Interviewer: How does an antibody grip a surface where exposed phenylalanines and prolines lie among acidic side chains? That is the problem on this thiamine-binding protein domain-containing protein.

The target: MVGTMVLSAPQPKVRELCVLLRFLLKHKAGTMLHVEFTIEPFIEGSPGAHVTVAVAAVERFGLKVEFGPFGSSFSVTKEQLPEVIAELMRAAYGNGATYVSVDVGIE

The starting Fv: VH: QVQLVQSGAEVKKPGASVKVSCKASGYTFLGSHIHWVRQAPGQGLEWMGRIKIRNGDTKYAPRLQDRVTMTRDTSTSTVYMELSSLRSEDTAVYYCARQRKTGIEYWGQGTTVTVSS VL: DVVMTQSPLSLPVTLGQPASISCKSSQSLQQFFGDNQLNWFQQRPGQSPRRLIYWGSTRASGVPDRFSGSGSGTDFTLKISRVEAEDVGVYYCMQDFQAPLTFGQGTRLEIK

Predicted structure:
């Protein structure tokens, strides 16, 4: 079992690495985009697979998702944005989402 | 420099309404959320609600949802909070506060609203 | 609603000595991925609140390192390692785990 990558949620060390990677990408690519998103149905403190798998899909790009009571957010380069959104949507609707909103703007 | 500048103090009678403004400057207005928090004299802080600037979506505290309305005007970088059917217990300092990635981080100077007969 | 309970409500402290403020929530504030949605604010006399700590333990920009936050789940602590005269004011914890956002009752820090 040692070294298996079956976990769907990132570990604390992986989240710190993702923050560092995001910083480095910002300095190389220039323009960062701020993405806010919601996935329904949503039960506070008890996210279903459509949420957890979608968040994991975003974080596999080396991005950190930040949670709040009004939705989730992350920063991304405009070069990565299209593929990240595609994987977010695929994961959310593939796991039972009934609604997804996405807002994107320059940081 | 990020700033949130609120409108001046108001004195109202019970049953009236008040509309407080909060003008943002020094940053990209559309990329934030604005919260309203009030503080009765000598009391703690009470969250009233939040407006998402980009699309105008709102969420209100259940205790106030029948009486509070939050709107924004993107052309003037201004958020408004209107509280109707005022009562004496609505006497408070009303703050707007800006939320970004890590939560509420900057506060306006506050607007005193006094409700008295 | 999540109830936030602070103690003590009044905290007289000698200059240069440490201070500690407790905040307990009626439910866990820890998100699925481990971050705690708990904030600390300082309100000096006659001023607007100022954020000190977010995510339970991360110091906000410009906040002196004598302020530290700790705790997880339902139990959180704000510490001031050496109290200075400018630290006089009321300290609030706040949860942003779920709406409505809720604050503790506040802890008044005074110099004795």
């Amino acid at each position: 079992m040692v070294g298996t990558m079956v976990l769907s949620a990132p570990q604390p060390k992986v989240r710190e690495l993702c923050v560092l990677l995001r910083f480095l990408l910002k300095h190389k690519a220039g323009t960062m985009l701020h993405v806010e998103f919601t996935i329904e149905p949503f039960i506070e403190g008890s996210p279903g697979a459509h949420v957890t798998v979608a968040v994991a899909a975003v974080e596999r790009f080396g991005l950190k998702v930040e949670f709040g009571p009004f939705g989730s957010s992350f920063s991304v380069t405009k070069e990565q944005l299209p593929e990240v959104i595609a994987e977010l949507m695929r994961a959310a609707y593939g796991n039972g989402a009934t609604y997804v909103s996405v807002d994107v703007g320059i940081e | 420099q990020v700033q949130l500048v609120q409108s001046g103090a108001e004195v109202k009678k019970p049953g009236a309404s008040v509309k407080v403004s909060c003008k943002a400057s020094g940053y990209t207005f559309l990329g934030s959320h604005i919260h309203w928090v009030r503080q009765a004299p000598g009391q703690g802080l009470e969250w009233m609600g939040r407006i998402k600037i980009r699309n105008g979506d709102t969420k209100y505290a259940p205790r106030l949802q029948d009486r509070v309305t939050m709107t924004r005007d993107t052309s003037t970088s201004t958020v408004y909070m209107e509280l109707s059917s005022l009562r004496s217990e609505d006497t408070a300092v009303y703050y707007c506060a800006r939320q970004r990635k890590t939560g509420i981080e900057y506060w306006g100077q506050g607007t005193t609203v006094t409700v008295s007969s | 609603d999540v109830v936030m309970t602070q103690s003590p409500l009044s905290l007289p402290v000698t200059l240069g000595q440490p201070a500690s403020i407790s905040c307990k929530s009626s439910q866990s504030l820890q998100q699925f991925f481990g971050d705690n949605q708990l904030n600390w604010f300082q309100q000096r006399p006659g001023q607007s609140p100022r954020r000190l700590i977010y995510w339970g333990s991360t110091r906000a920009s410009g906040v002196p390192d004598r302020f530290s936050g700790s705790g997880s789940g339902t139990d959180f602590t704000l510490k001031i390692s050496r109290v200075e005269a400018e630290d006089v004011g009321v300290y609030y914890c706040m949860q942003d785990f779920q709406a409505p956002l809720t604050f503790g009752q506040g802890t008044r820090l005074e110099i004795k």

Designer: It has to cover the greasy groups while leaving the charges near water or polar partners. The structures and outcomes here are all model predictions, and experiments might show otherwise. Numbering is sequential along each chain, and binder residues are marked VH or VL.

Interviewer: Would VL D96A with L101D, both in CDR-L3, help or hurt the interaction?

Designer: Hurt, and badly, by prediction. VL Leu101 rests against target Pro69 and Phe70, while VL Asp96 grazes Pro69. The variant cannot be placed reliably. A carboxylate beside those rings is plausibly costly, but this step cannot separate the edits.

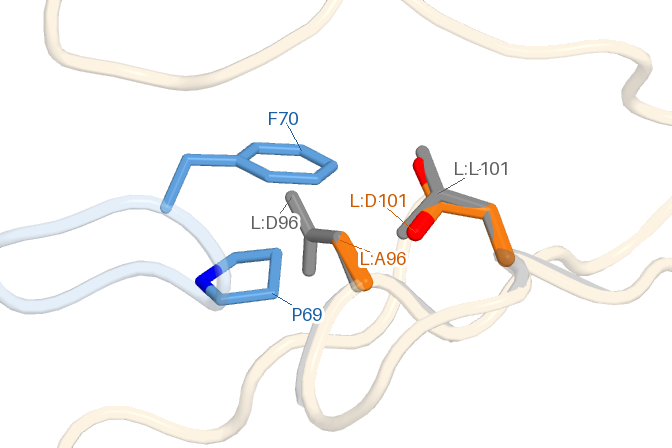
VL L101D and D96A on the earlier pose, with old side chains gray, new ones orange, and target Pro69 and Phe70 blue. The close-ups each come from a single predicted structure, whose polar contacts are dashed; the text goes by what most predictions agree on, which may be fewer bonds.

Interviewer: Would you expect VL Q31N, in CDR-L1, to destabilise the complex?

Designer: Yes, it is likely destabilised. The glutamine lies against target Phe67. Asparagine is one methylene shorter and may not reach as well, though its pose is uncertain.

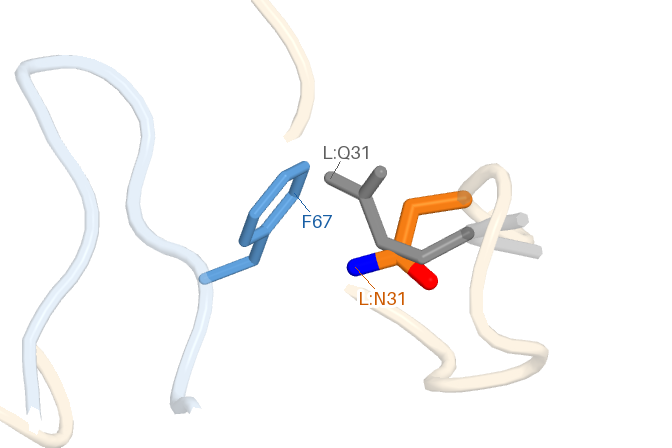
VL Q31N beside target Phe67.

Interviewer: Do VH R50Q and VL F32Y make this a weaker binder?

Designer: Yes, far weaker in the prediction. VH Arg50, in CDR-H2, contacts target Phe70, and VL Phe32, in CDR-L1, covers target Pro47 and Thr52. With two edits and no dependable pose, neither takes the blame alone.

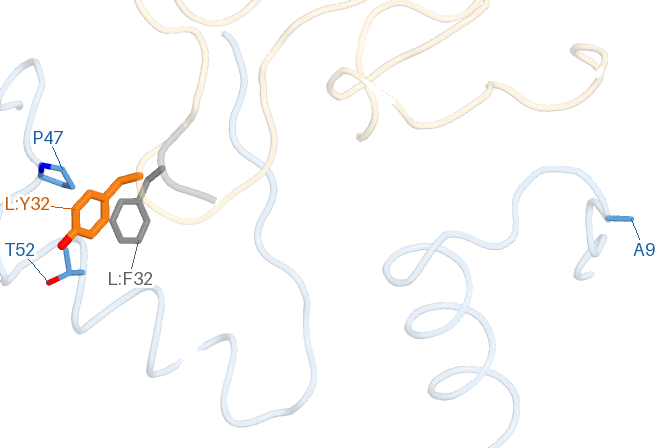
VL F32Y with target Ala9, Pro47 and Thr52.

Interviewer: Can VL F32D out-bind the best design so far?

Designer: No, it is predicted to fall far short. Its placement is unresolved, but trading a ring for a small charged group probably removes the nonpolar cover on target Pro47 and Thr52.

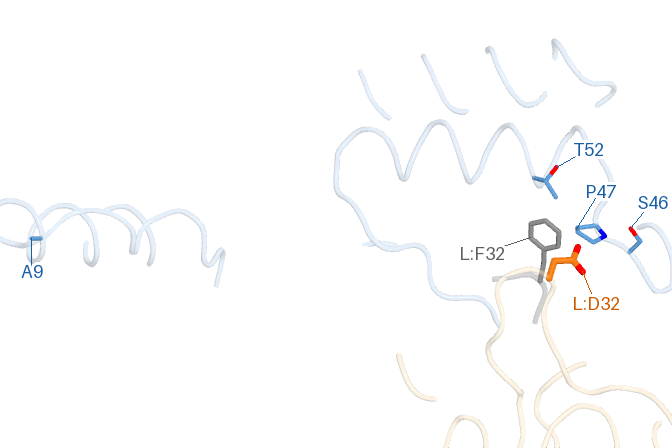
VL F32D near target Pro47 and Thr52.

Interviewer: Would VL D96S help or hurt?

Designer: Neither, really, in the model. Aspartate grazes target Pro69, and serine only brushes Gly68 and Pro69, so this charge seems dispensable. The starting design stays.

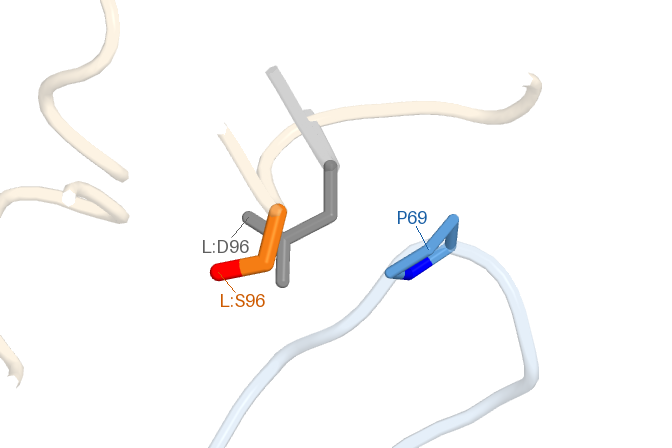
VL D96S beside target Pro69.

Interviewer: Would you expect VH R54K, in CDR-H2, to destabilise the complex?

Designer: Yes, that is the likely result. Arginine leans on target Asp103. Lysine keeps the charge but gives no trustworthy pose, which suggests positive charge alone is not what matters here.

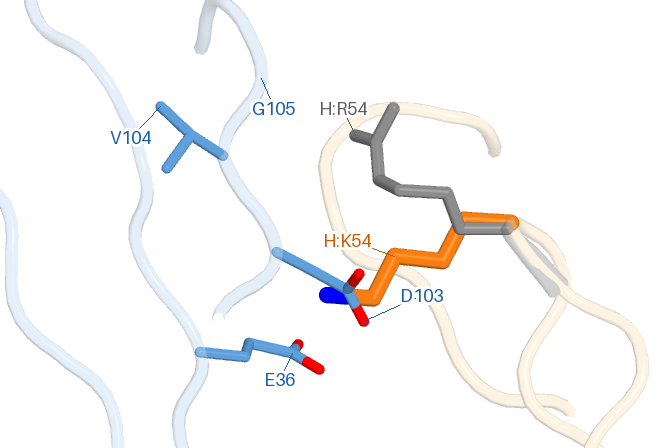
VH R54K on the earlier pose, near target Glu36 and Asp103.

Interviewer: Do VL Q37N and L101G weaken binding?

Designer: Yes, predicted binding is much weaker, with no settled pose. VL Gln37, in CDR-L1, hydrogen-bonds to the backbone of target Phe67. Glycine would remove the leucine's packing on target Pro69 and Phe70. Both replacements of VL Leu101 fare badly, though each comes with another edit.

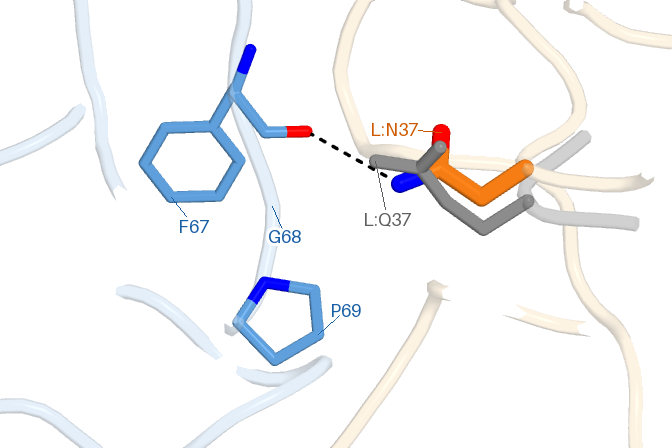
VL Q37N with target Phe67, Gly68 and Pro69.

Interviewer: Can VH Q99W, in CDR-H3, out-bind the starting design?

Designer: Yes, it is predicted to, and it is carried forward. Glutamine hardly reaches target Phe70, whereas tryptophan lies against both Pro69 and Phe70. The broad indole probably suits this nonpolar loop, even though VL Leu101 loses its contact with Pro69.

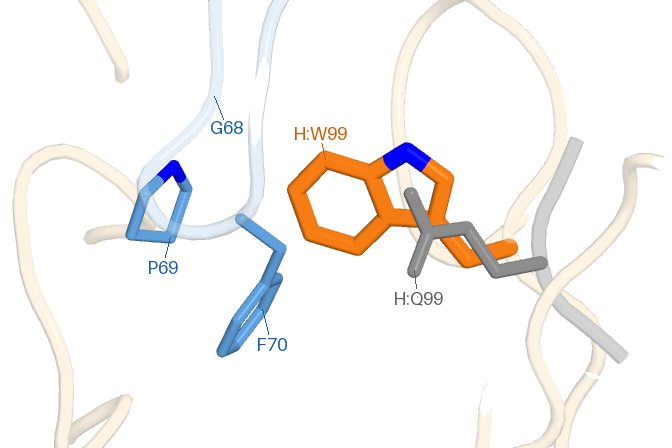
VH Q99W with target Gly68, Pro69 and Phe70.

Interviewer: Would VH R54S with VL Q31N help or hurt that design?

Designer: Neither, by prediction, so the pair is left behind. Serine hydrogen-bonds to target Asp103 in place of arginine's packing and salt bridge. VL Asn31 only skims target Phe67, and VH Lys52 loses its salt bridge to target Glu36. The contacts do not explain why Q31N, harmful earlier, is tolerated in this company.

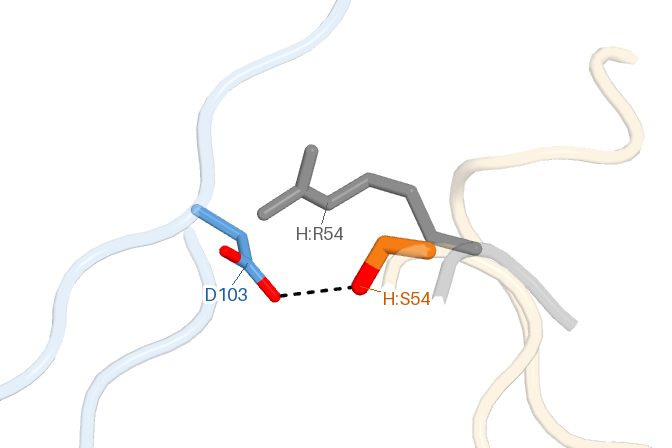
VH R54S beside target Asp103.

Interviewer: Would you expect VH G31I with R54S to destabilise the complex?

Designer: No, it is likely stabilised, and both are kept. In CDR-H1, glycine scarcely meets target His34 and Glu36, while isoleucine packs against His34 and Gly105. VH Ser54 again bonds to target Asp103, and VH Lys52 again loses Glu36. Filling space over the target's strands may supply the gain, but G31I is not isolated.

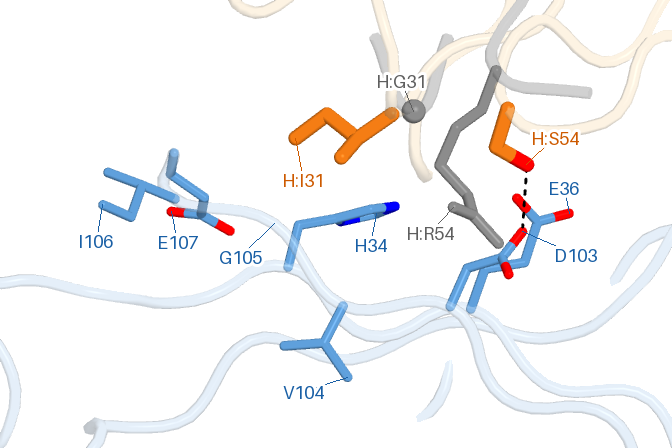
VH G31I and R54S with target His34, Glu36, Asp103 and Gly105.

Interviewer: Do VL F33Y and F97N make it a weaker binder?

Designer: Yes, weaker as modelled. In CDR-L1, tyrosine keeps phenylalanine's contacts with target Val55 and Phe67. In CDR-L3, VL Phe97 covers target Glu44 and Gly45, whereas asparagine merely brushes Pro69. That lost cover may outweigh VH Lys52 regaining target Glu36, though the tyrosine could also contribute.

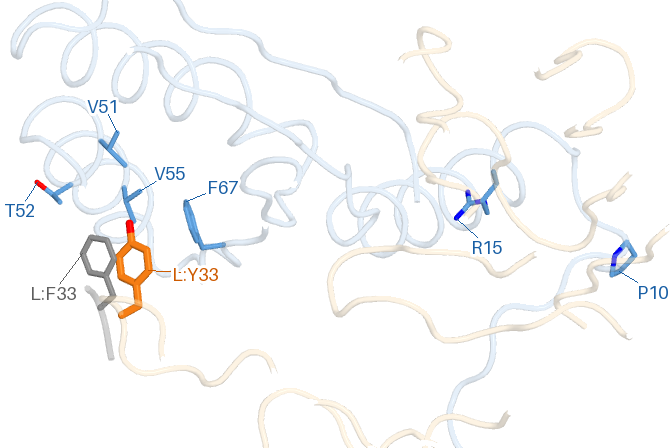
VL F33Y near target Val55 and Phe67.

Interviewer: Can VH R100F, in CDR-H3, out-bind the best design so far?

Designer: Yes, in the prediction it can, and it is kept. Arginine's salt bridge to target Glu107 gives way to a ring against His34 and Glu107. VH Ile31 also reaches Glu107, while VH Trp99 loses target Phe70. Packing may be worth more here than an ion pair that competes with water.

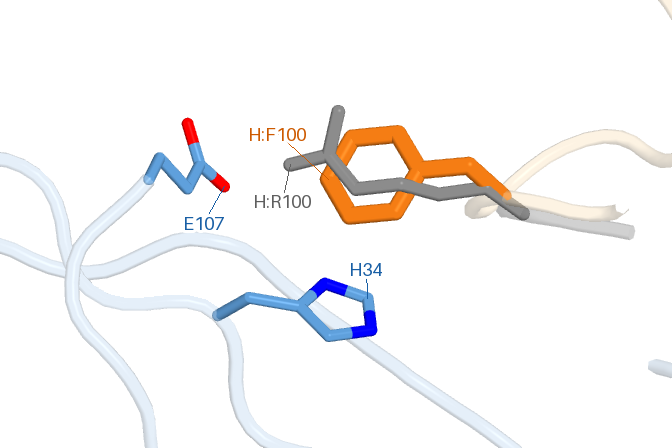
VH R100F with target His34 and Glu107.

Interviewer: Would VL F32I help or hurt?

Designer: Neither, really, as computed, so phenylalanine stays. Isoleucine covers the same target Pro47 and Thr52. Set beside the aspartate result, that suggests nonpolar bulk matters more than aromaticity.

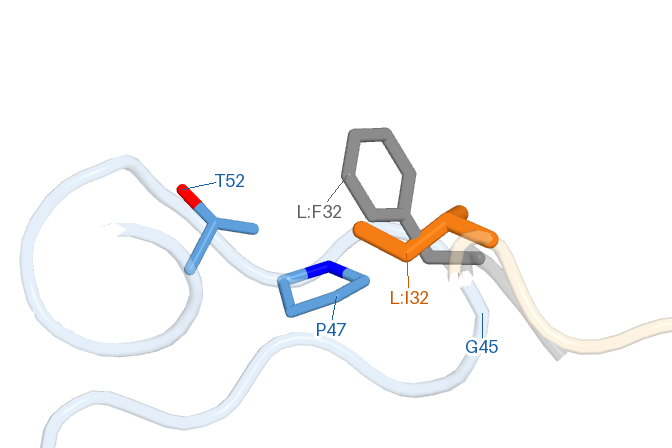
VL F32I with target Gly45, Pro47 and Thr52.

Interviewer: Would you expect VL A99M, in CDR-L3, to destabilise the complex?

Designer: No, stability likely stays about the same. Both side chains touch target Phe70, and the longer one finds no additional partner. Alanine remains.

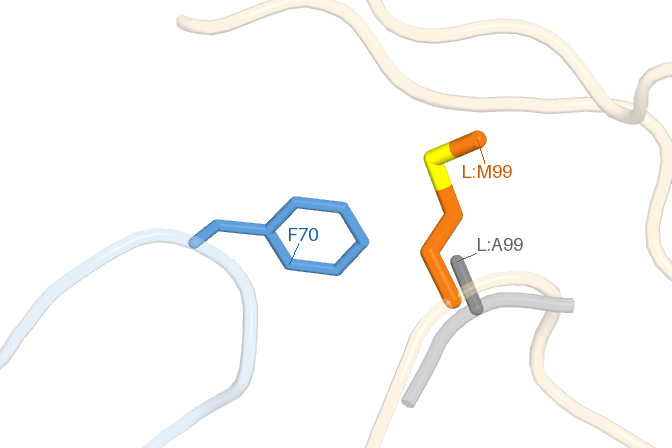
VL A99M beside target Phe70.

Interviewer: Do VH H33Y and K101N weaken binding?

Designer: Yes, the predicted loss is large. In CDR-H1, tyrosine keeps histidine's hydrogen bond to target Glu36 and adds contacts with Phe70. In CDR-H3, lysine's salt bridge to target Glu66 and hydrogen bond to Ser75 give way to a bond to Ser73. VH Lys59 and Phe100 also lose some packing. Removing a positive charge from this acidic patch is a plausible cause, but the edits are not separated.

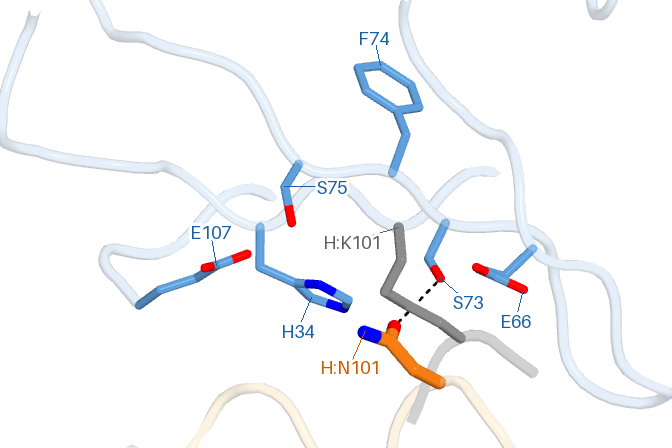
VH K101N near target Glu66, Ser73 and Ser75.

Interviewer: Can VL F33N with Q37N out-bind the best design so far?

Designer: Yes, it is expected to, and both carry forward. VL Asn33 keeps target Phe67 but gives up Thr52 and Val55, and VL Asn37 preserves the backbone hydrogen bond. VL Phe32 now also covers target Val55 and Phe67, VH Trp99 gains Gly68, and VL Leu101 loses Phe70. Perhaps the smaller side chains let CDR-L1 settle around its remaining phenylalanine, though neither edit earns sole credit.

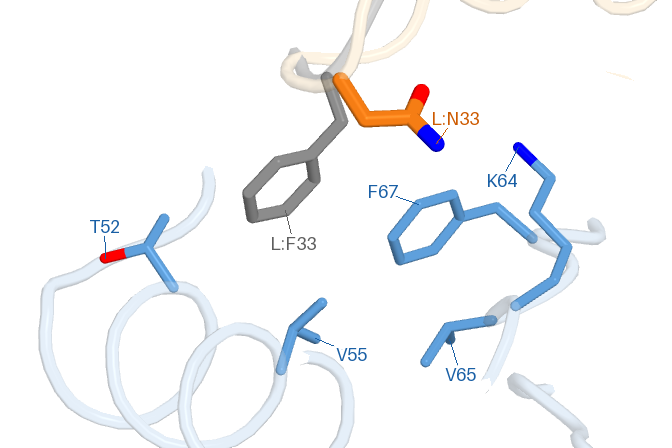
VL F33N near target Thr52, Val55 and Phe67.

Interviewer: Would VH K59M, in CDR-H2, help or hurt?

Designer: Neither, according to the model, so lysine stays. Both lie against target Phe70, suggesting that the chain matters more than its charge. VH Trp99 and VL Leu101 regain that ring without a clear benefit.

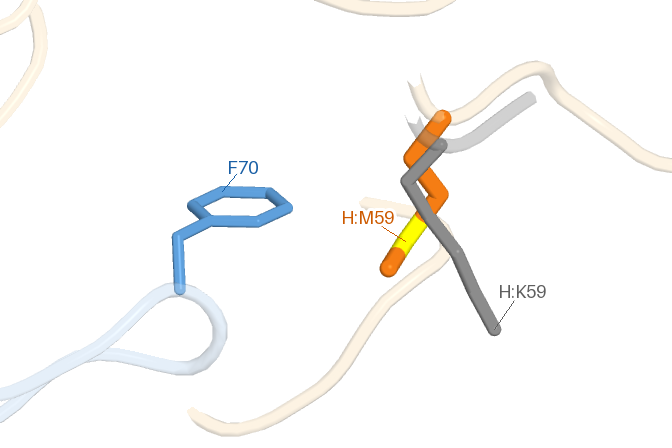
VH K59M beside target Phe70.

Interviewer: Which design ranks highest overall?

Designer: The one with VH G31I, R54S, Q99W and R100F, plus VL F33N and Q37N. Its predicted binding is far better than the start's, and its interface is modelled with confidence.

Its sequence: VH: QVQLVQSGAEVKKPGASVKVSCKASGYTFLISHIHWVRQAPGQGLEWMGRIKISNGDTKYAPRLQDRVTMTRDTSTSTVYMELSSLRSEDTAVYYCARWFKTGIEYWGQGTTVTVSS VL: DVVMTQSPLSLPVTLGQPASISCKSSQSLQQFNGDNNLNWFQQRPGQSPRRLIYWGSTRASGVPDRFSGSGSGTDFTLKISRVEAEDVGVYYCMQDFQAPLTFGQGTRLEIK

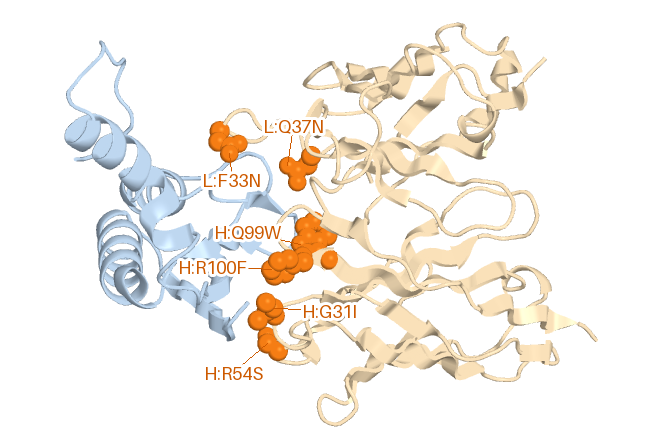
The whole final complex, with the target pale blue, the binder pale orange and side chains that differ from the start as orange spheres.

Interviewer: What does this target want from a binder?

Designer: The predictions favor large nonpolar side chains in three places: VH Trp99 on target Gly68 and Pro69, VH Ile31 and Phe100 around target His34, and VL Phe32 on target Pro47 and Thr52, where isoleucine also serves. Target Phe70 sits among VH His35, Trp47, Arg50 and Lys59, and VL Ala99.

Around that packing, they favor polar partners: VH Lys101 for target Glu66 and Ser75, VH His33 for Glu36, and VH Ser54 for Asp103, with VH Lys52 bridging Glu36 and Asp103 in the final model. VL Asp35 pairs with target Lys64, and VL Asn37 bonds to the backbone of target Phe67. VL position 33 need not be aromatic.

They argue against aspartate at VL 32 and, in the starting design, lysine at VH 54 or asparagine at VL 31. With less certainty, because those edits come in pairs, they also discourage giving up VL Leu101, VL Phe97, VH Arg50 or VH Lys101.